# Side-chain swaps in a minibinder against a crab abnormal spindle protein

A leucine at the end of a target helix marks this site: the binder's first and third helices both close around it. The target is the abnormal spindle-like microcephaly-associated protein of Eubrachyura, possibly just one domain of it. All structures and binding effects described here are computed, not measured.

Target sequence: MLQLLLCYNPLWLRVAMETVYGELLHLASNSDITGITHYLINRLLNNPDIAAAHAHPTVPHCYRPGYEAAIKTFQLKKFLLLVLFLDRAKEARLIDHDPCLFRKNSEHKTSRDILVAFAMHFLQGIGDITKHLAHLGYIVSHRQAFLDEFDFAVTNLPTDLRCGVRLA

Starting binder: SEAEIESLLSQVKEATQAFQALMRSGNHHSHHFFRELRRIEREYRRIRRELEKFDADKNYDVKLALILIDALIELDEFIERQRRKR

That leucine is target Leu136. Binder helix 1 continues along the adjoining loop, while helix 3 lies across target Leu80, Leu81 and Phe85. Each mutant is compared with the baseline, the best design so far, which is initially the starting binder.

## 1. D70F+L75F

What do two phenylalanines in helix 3 do?

Predicted binding is far weaker. In the baseline, binder Asp70 forms a salt bridge with target Lys77, and binder Leu75 rests against target Phe85 and Arg88. The mutant cannot be placed reliably, so lost charge pairing and crowding are only possible causes. Neither swap is kept.

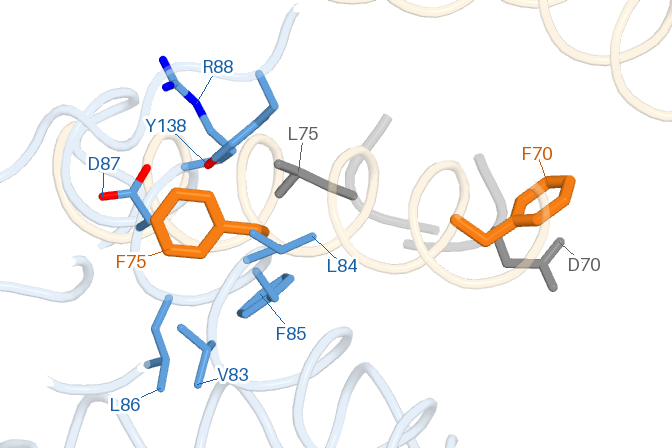
D70F+L75F is laid onto the baseline pose near target Phe85 and Arg88, with old side chains gray, new ones orange and target residues blue. Only one of the repeated predictions is pictured each time, with dashes for its possible hydrogen bonds; some don't hold up in repeat predictions, and the text doesn't count them.

## 2. T16N+M23Q

How does helix 1 fare with two new amides?

Predicted binding is about the same. Binder Asn16 retains threonine's hydrogen bond to the target Leu136 backbone but loses contact with target Tyr138. Binder Gln23 hydrogen-bonds to target Arg88, which methionine only grazed. Loss and gain may cancel, and the baseline stands.

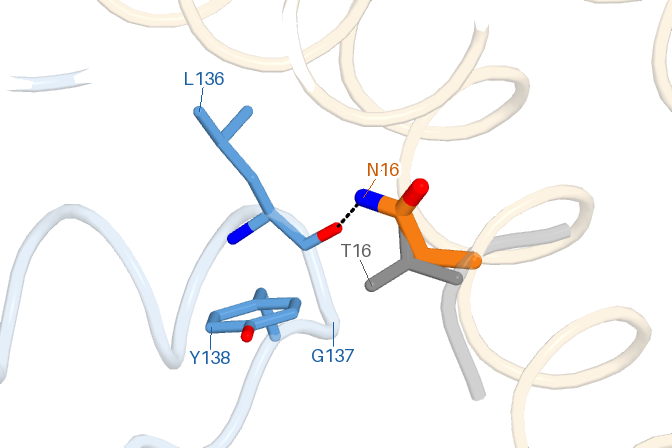
T16N is shown beside target Leu136, Gly137 and Tyr138.

## 3. L64Y

What happens when tyrosine replaces binder Leu64?

The mutant is predicted to bind more weakly. Leucine nestles among target His132, Leu133 and Leu136, whereas tyrosine meets target Ile126 and Ile129. The longer, rigid side chain probably cannot fit the original recess, so leucine stays.

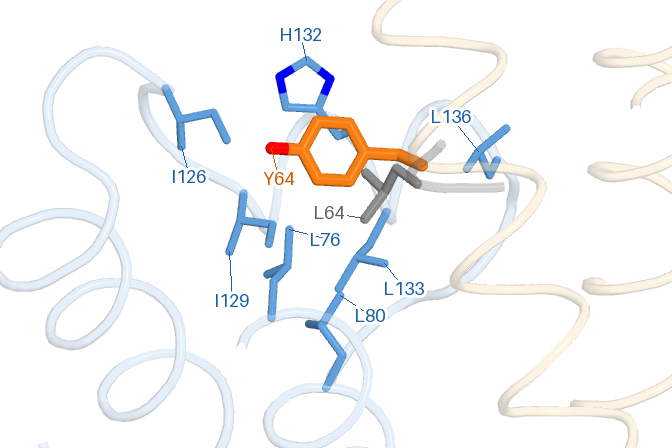
L64Y is shown with target Ile126, Ile129, His132, Leu133 and Leu136.

## 4. Q17T+L64H

What about histidine there, paired with threonine at binder position 17?

The pair is predicted to weaken binding greatly, and no dependable pose emerges. Binder Gln17 only brushes target Gly137, so the likelier cause is a polar ring replacing binder Leu64 against the target's leucines. The swaps are not separated here, and both are dropped.

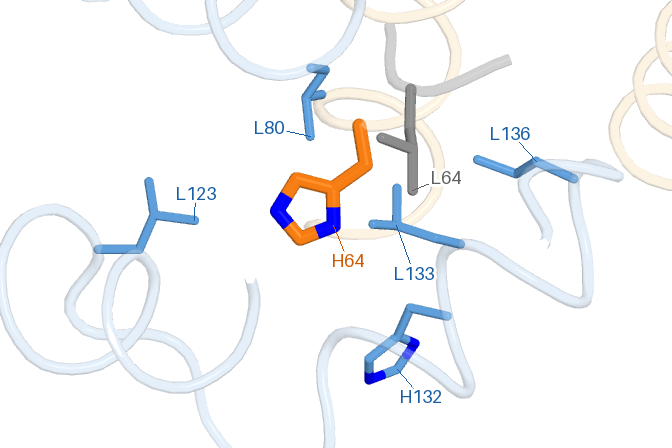
L64H is shown near target His132, Leu133 and Leu136.

## 5. Q17S

Does shortening binder Gln17 to serine matter?

Predicted binding is essentially unchanged, although the pose shifts. Either side chain merely skims target Gly137. This suggests a tolerant edge position and supports suspecting histidine in the previous mutant. The baseline keeps glutamine.

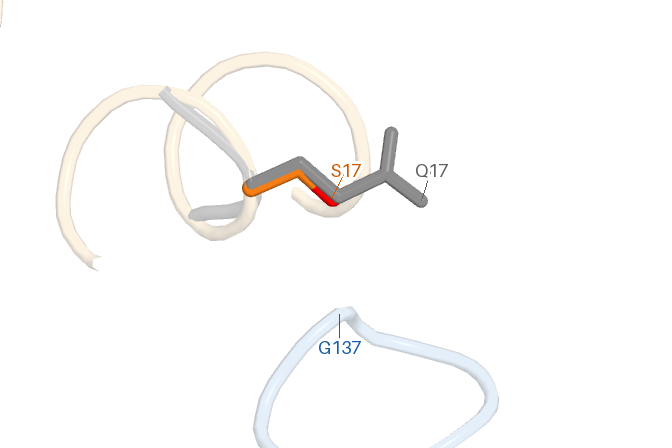
Q17S is shown by target Gly137, with the old binder laid onto the new pose.

## 6. K13R+I67K

What follows from arginine at binder position 13 and lysine at 67?

Predicted binding is weaker, and the mutant's placement is uncertain. Binder Lys13 lies against target Leu136 and Gly137, and arginine preserves its charge. Binder Ile67 touches target Leu76, Lys77 and Leu80, so lysine would bring a positive charge beside hydrocarbons and another lysine. That seems the costlier swap, but neither is retained.

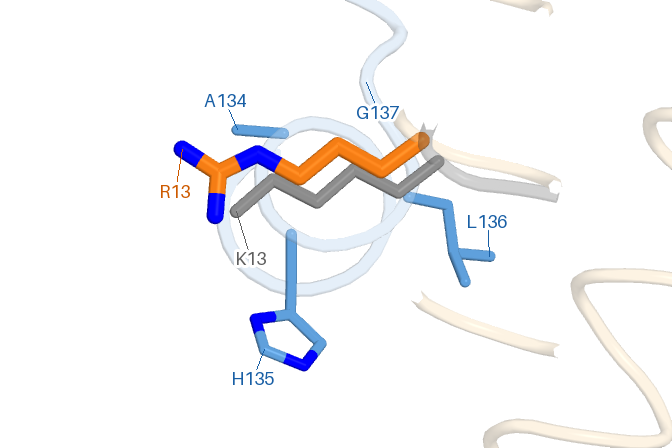
K13R is shown near target His135, Leu136 and Gly137.

## 7. E74W+R83W

How does helix 3 respond to two tryptophans?

The modelled interface deteriorates. Binder Glu74 touches target Leu81, and tryptophan also reaches target Thr19, Val20 and Phe85. Binder position 83 makes no lasting contact in either form. The contacts do not explain the decline, but they show that touching more surface need not help. The baseline stands.

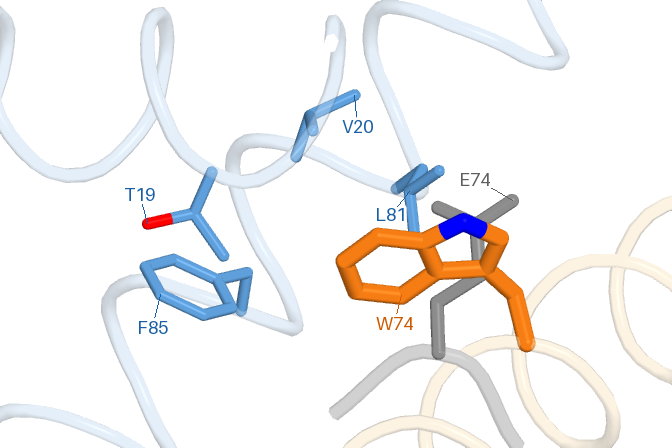
E74W is shown among target Thr19, Val20, Leu81 and Phe85.

## 8. Y60F

What does removing the hydroxyl from binder Tyr60 do?

This swap is predicted to strengthen binding greatly. Tyrosine leans on target Ile126, while phenylalanine also engages target Leu123 and His132. Without a hydroxyl that needs water or a bonding partner, the ring can plausibly settle further into this largely nonpolar patch. Elsewhere, binder Phe19 meets target Arg88, and binder Glu74 leaves target Leu81. This mutant becomes the baseline.

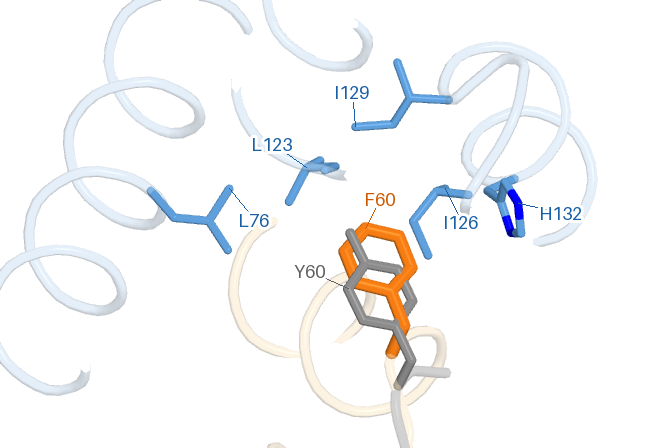
Y60F is shown with target Leu123, Ile126 and His132.

## 9. M23L+E74T

What comes of leucine at binder position 23 and threonine at 74?

Predicted binding is stronger. Binder Met23 scarcely reaches target Ala92, but leucine sits against both it and target Arg88. Binder Glu74 now only grazes target Thr19, whereas threonine contacts it and target Phe85, perhaps because a compact, uncharged group suits that surface.

Binder Arg24 gains a salt bridge to target Glu91, and binder Glu6 a hydrogen bond to target His135. Binder Gln20 replaces binder Phe19 against target Arg88 and gives up its bond to the target Ile139 backbone. Credit cannot be divided, and both swaps join the baseline.

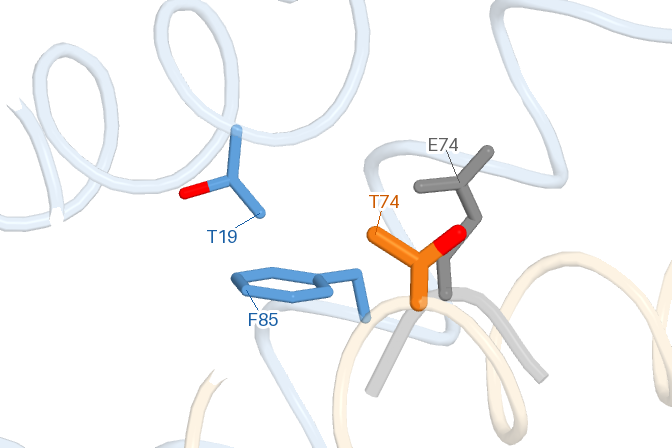
E74T is shown beside target Thr19 and Phe85.

## 10. D61Q+L68W

How do glutamine at binder position 61 and tryptophan at 68 fare?

The mutant is predicted to bind more weakly. Binder Asp61 hydrogen-bonds to target His132, while glutamine touches target His135 instead. Binder Trp68 keeps leucine's contacts with target Leu84, Leu136 and Tyr138 and adds Arg88. However, binder Leu23 loses that arginine, and binder Arg24 loses its salt bridge. Either the missing hydrogen bond or the ring's bulk could be responsible, and both swaps are dropped.

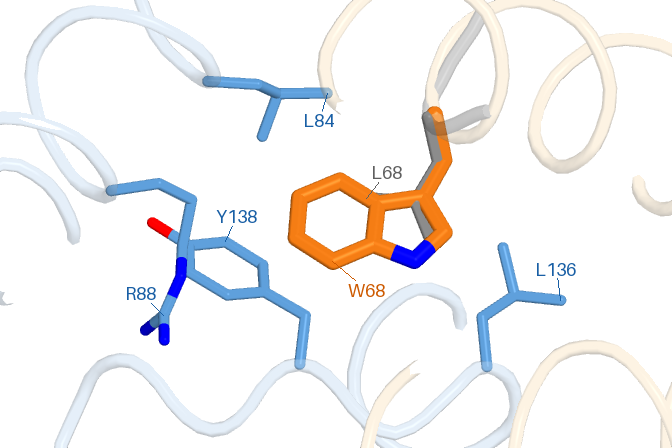
L68W is shown among target Leu84, Arg88, Leu136 and Tyr138.

## 11. V12N+F78Y

What if binder positions 12 and 78 become more polar?

The modelled interface deteriorates. Binder Val12 presses on target Leu136, which asparagine hardly reaches. Binder Tyr78 keeps phenylalanine's contacts with target Thr19 and Leu94 and adds Val15 and Phe85, but the polar links from binder Glu6 and Arg24 disappear. Poorer hydrophobic cover of target Leu136 may contribute. The baseline is unchanged.

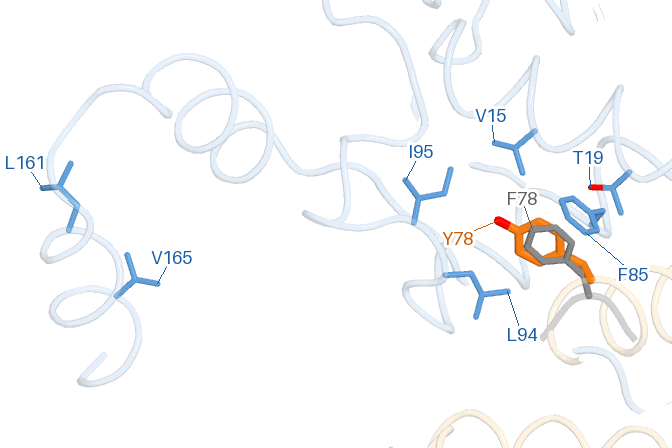
F78Y is shown with target Val15, Thr19, Phe85 and Leu94.

## 12. F78T+Q82Y

What results from removing a ring at binder position 78 and adding one at 82?

The mutant is predicted to bind more tightly. Binder Thr78 still touches target Thr19 and Leu94. Binder Gln82 has no steady partner, but tyrosine lies against target Gly164, Val165 and Leu167 and hydrogen-bonds to the target Arg166 backbone. Binder Arg83 gains bonds to the backbone of target Ala92 and Arg93, although binder Asp70 loses its salt bridge.

Tyrosine appears to extend the interface, and the smaller threonine may make room, but neither is tested alone. Both enter the baseline.

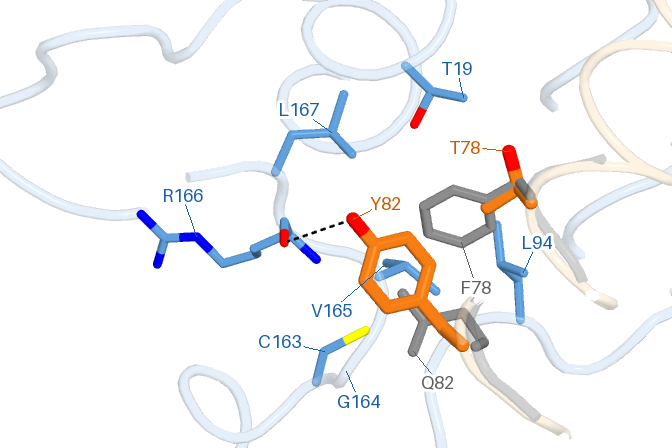
F78T+Q82Y is shown with target Thr19, Leu94 and the stretch from Gly164 to Leu167.

## 13. T78I+Y82R

How do isoleucine and arginine compare at those same positions?

Predicted binding is weaker. Binder Ile78 retains target Leu94 but loses Thr19. Binder Arg82 touches target Val165, bonds to the target Leu94 backbone and pairs with target Asp96, yet gives up tyrosine's other loop contacts. Binder Arg83 also loses its backbone bonds. The new salt bridge apparently cannot compensate, so the baseline stands.

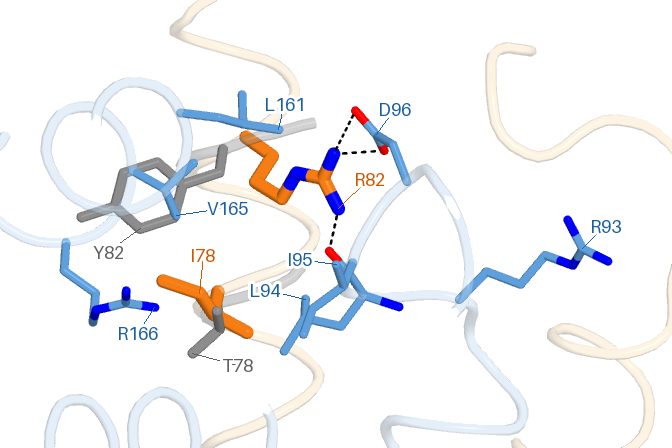
T78I+Y82R is shown near target Leu94, Asp96 and Val165.

## 14. A71F

What happens when binder Ala71 grows into phenylalanine?

The modelled interface deteriorates sharply. Alanine sits against target Leu81 and Leu84. The ring leaves the former and reaches target Phe85, Arg88 and Tyr138, while the pose shifts and binder Gln20 loses target Arg88 and Glu91. The helices probably approach too closely here for a ring, and alanine stays.

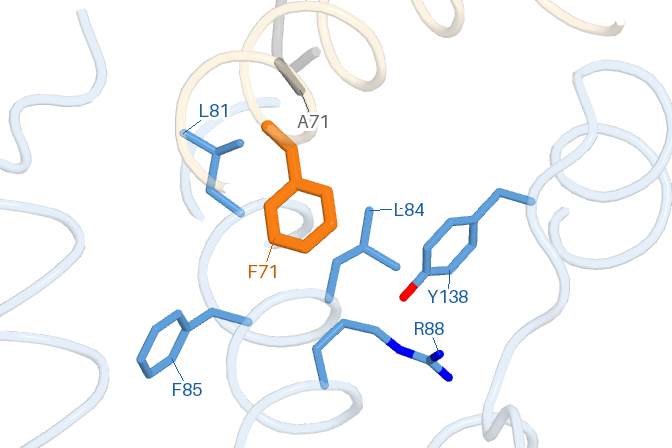
A71F is shown among target Leu81, Leu84, Phe85, Arg88 and Tyr138.

## 15. A71L

What does leucine do at that position?

It is predicted to weaken binding greatly. Binder Leu71 touches target Leu84 and Phe85 but misses Leu81. Binder Gln20 and Arg24 lose their hydrogen bonds to target Glu91 and Ser141, respectively. Both replacements tried here are hydrophobic, so size is the likely problem. Alanine is retained.

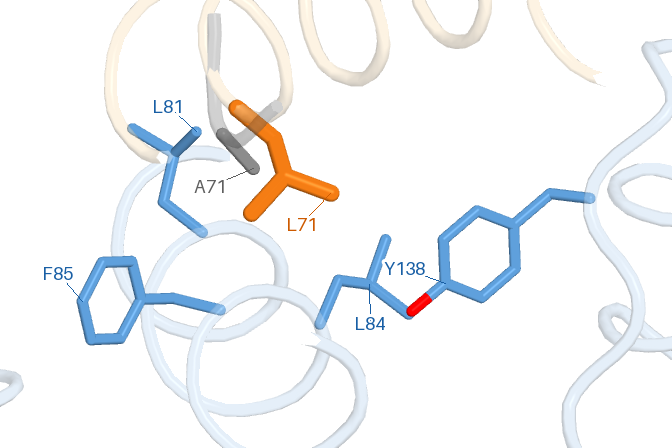
A71L is shown with target Leu81, Leu84 and Phe85.

## 16. F60V

How does valine compare with binder Phe60?

The mutant is predicted to bind far more weakly. Valine keeps target Ile126 but loses Leu123 and His132, and binder Leu64 slips off target Leu133 and Leu136. Taken with the tyrosine result, this suggests that the patch needs both reach and a nonpolar tip. Phenylalanine stays.

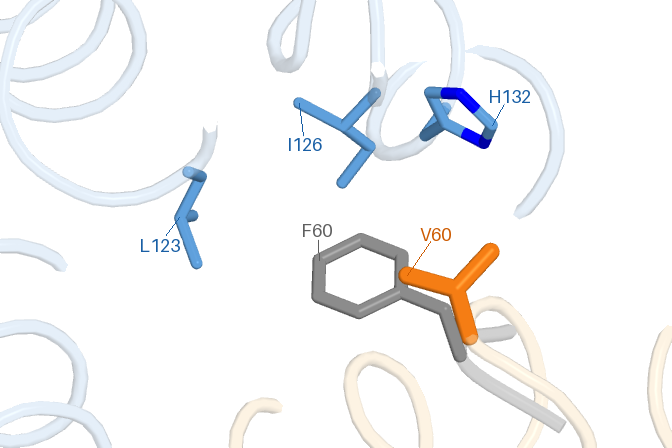
F60V is shown beside target Leu123, Ile126 and His132.

## What the target asks of a binder

The best design is mutant 12, which carries M23L+Y60F+E74T+F78T+Q82Y. It is predicted to bind far more tightly than the starting binder, with a confidently modelled interface.

Final binder: SEAEIESLLSQVKEATQAFQALLRSGNHHSHHFFRELRRIEREYRRIRRELEKFDADKNFDVKLALILIDALITLDETIERYRRKR

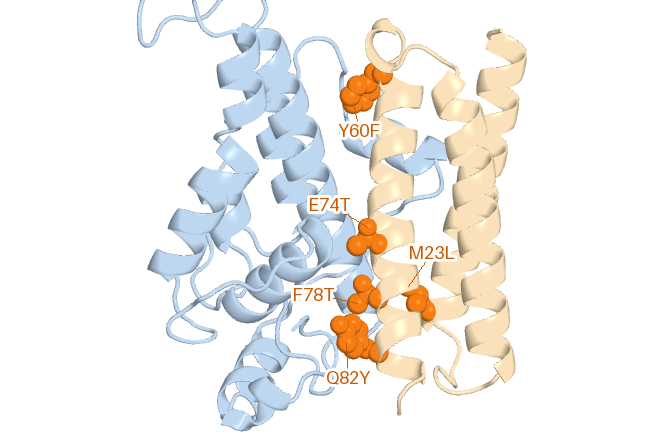
The final complex shows the target in pale blue and the binder in pale orange, with side chains that differ from the start as orange spheres.

The predictions favor a closely fitted hydrophobic core. Binder Leu9, Val12, Leu64 and Leu68 surround target Leu136, while binder Ile67, Ala71 and Leu75 follow the target helix from Lys77 to Ala89. Single swaps give the clearest preferences: phenylalanine at binder position 60, leucine at 64 and a small alanine at 71.

Paired swaps, with less certain individual credit, favor binder Leu23 against target Arg88 and Ala92, compact threonines at binder positions 74 and 78, and binder Tyr82 along the target loop around Val165. Polar links complete the modelled interface: binder Asp61 to target His132, binder Gln20 and Arg24 to target Glu91, and binder Thr16 and Arg83 to the target backbone.

The predictions disfavor bulk at binder position 71, a hydroxyl-tipped ring or short side chain at 60, and probably polar or charged groups at 12, 64 and 67. They favor side chains that fill the available space without disturbing their neighbors' contacts.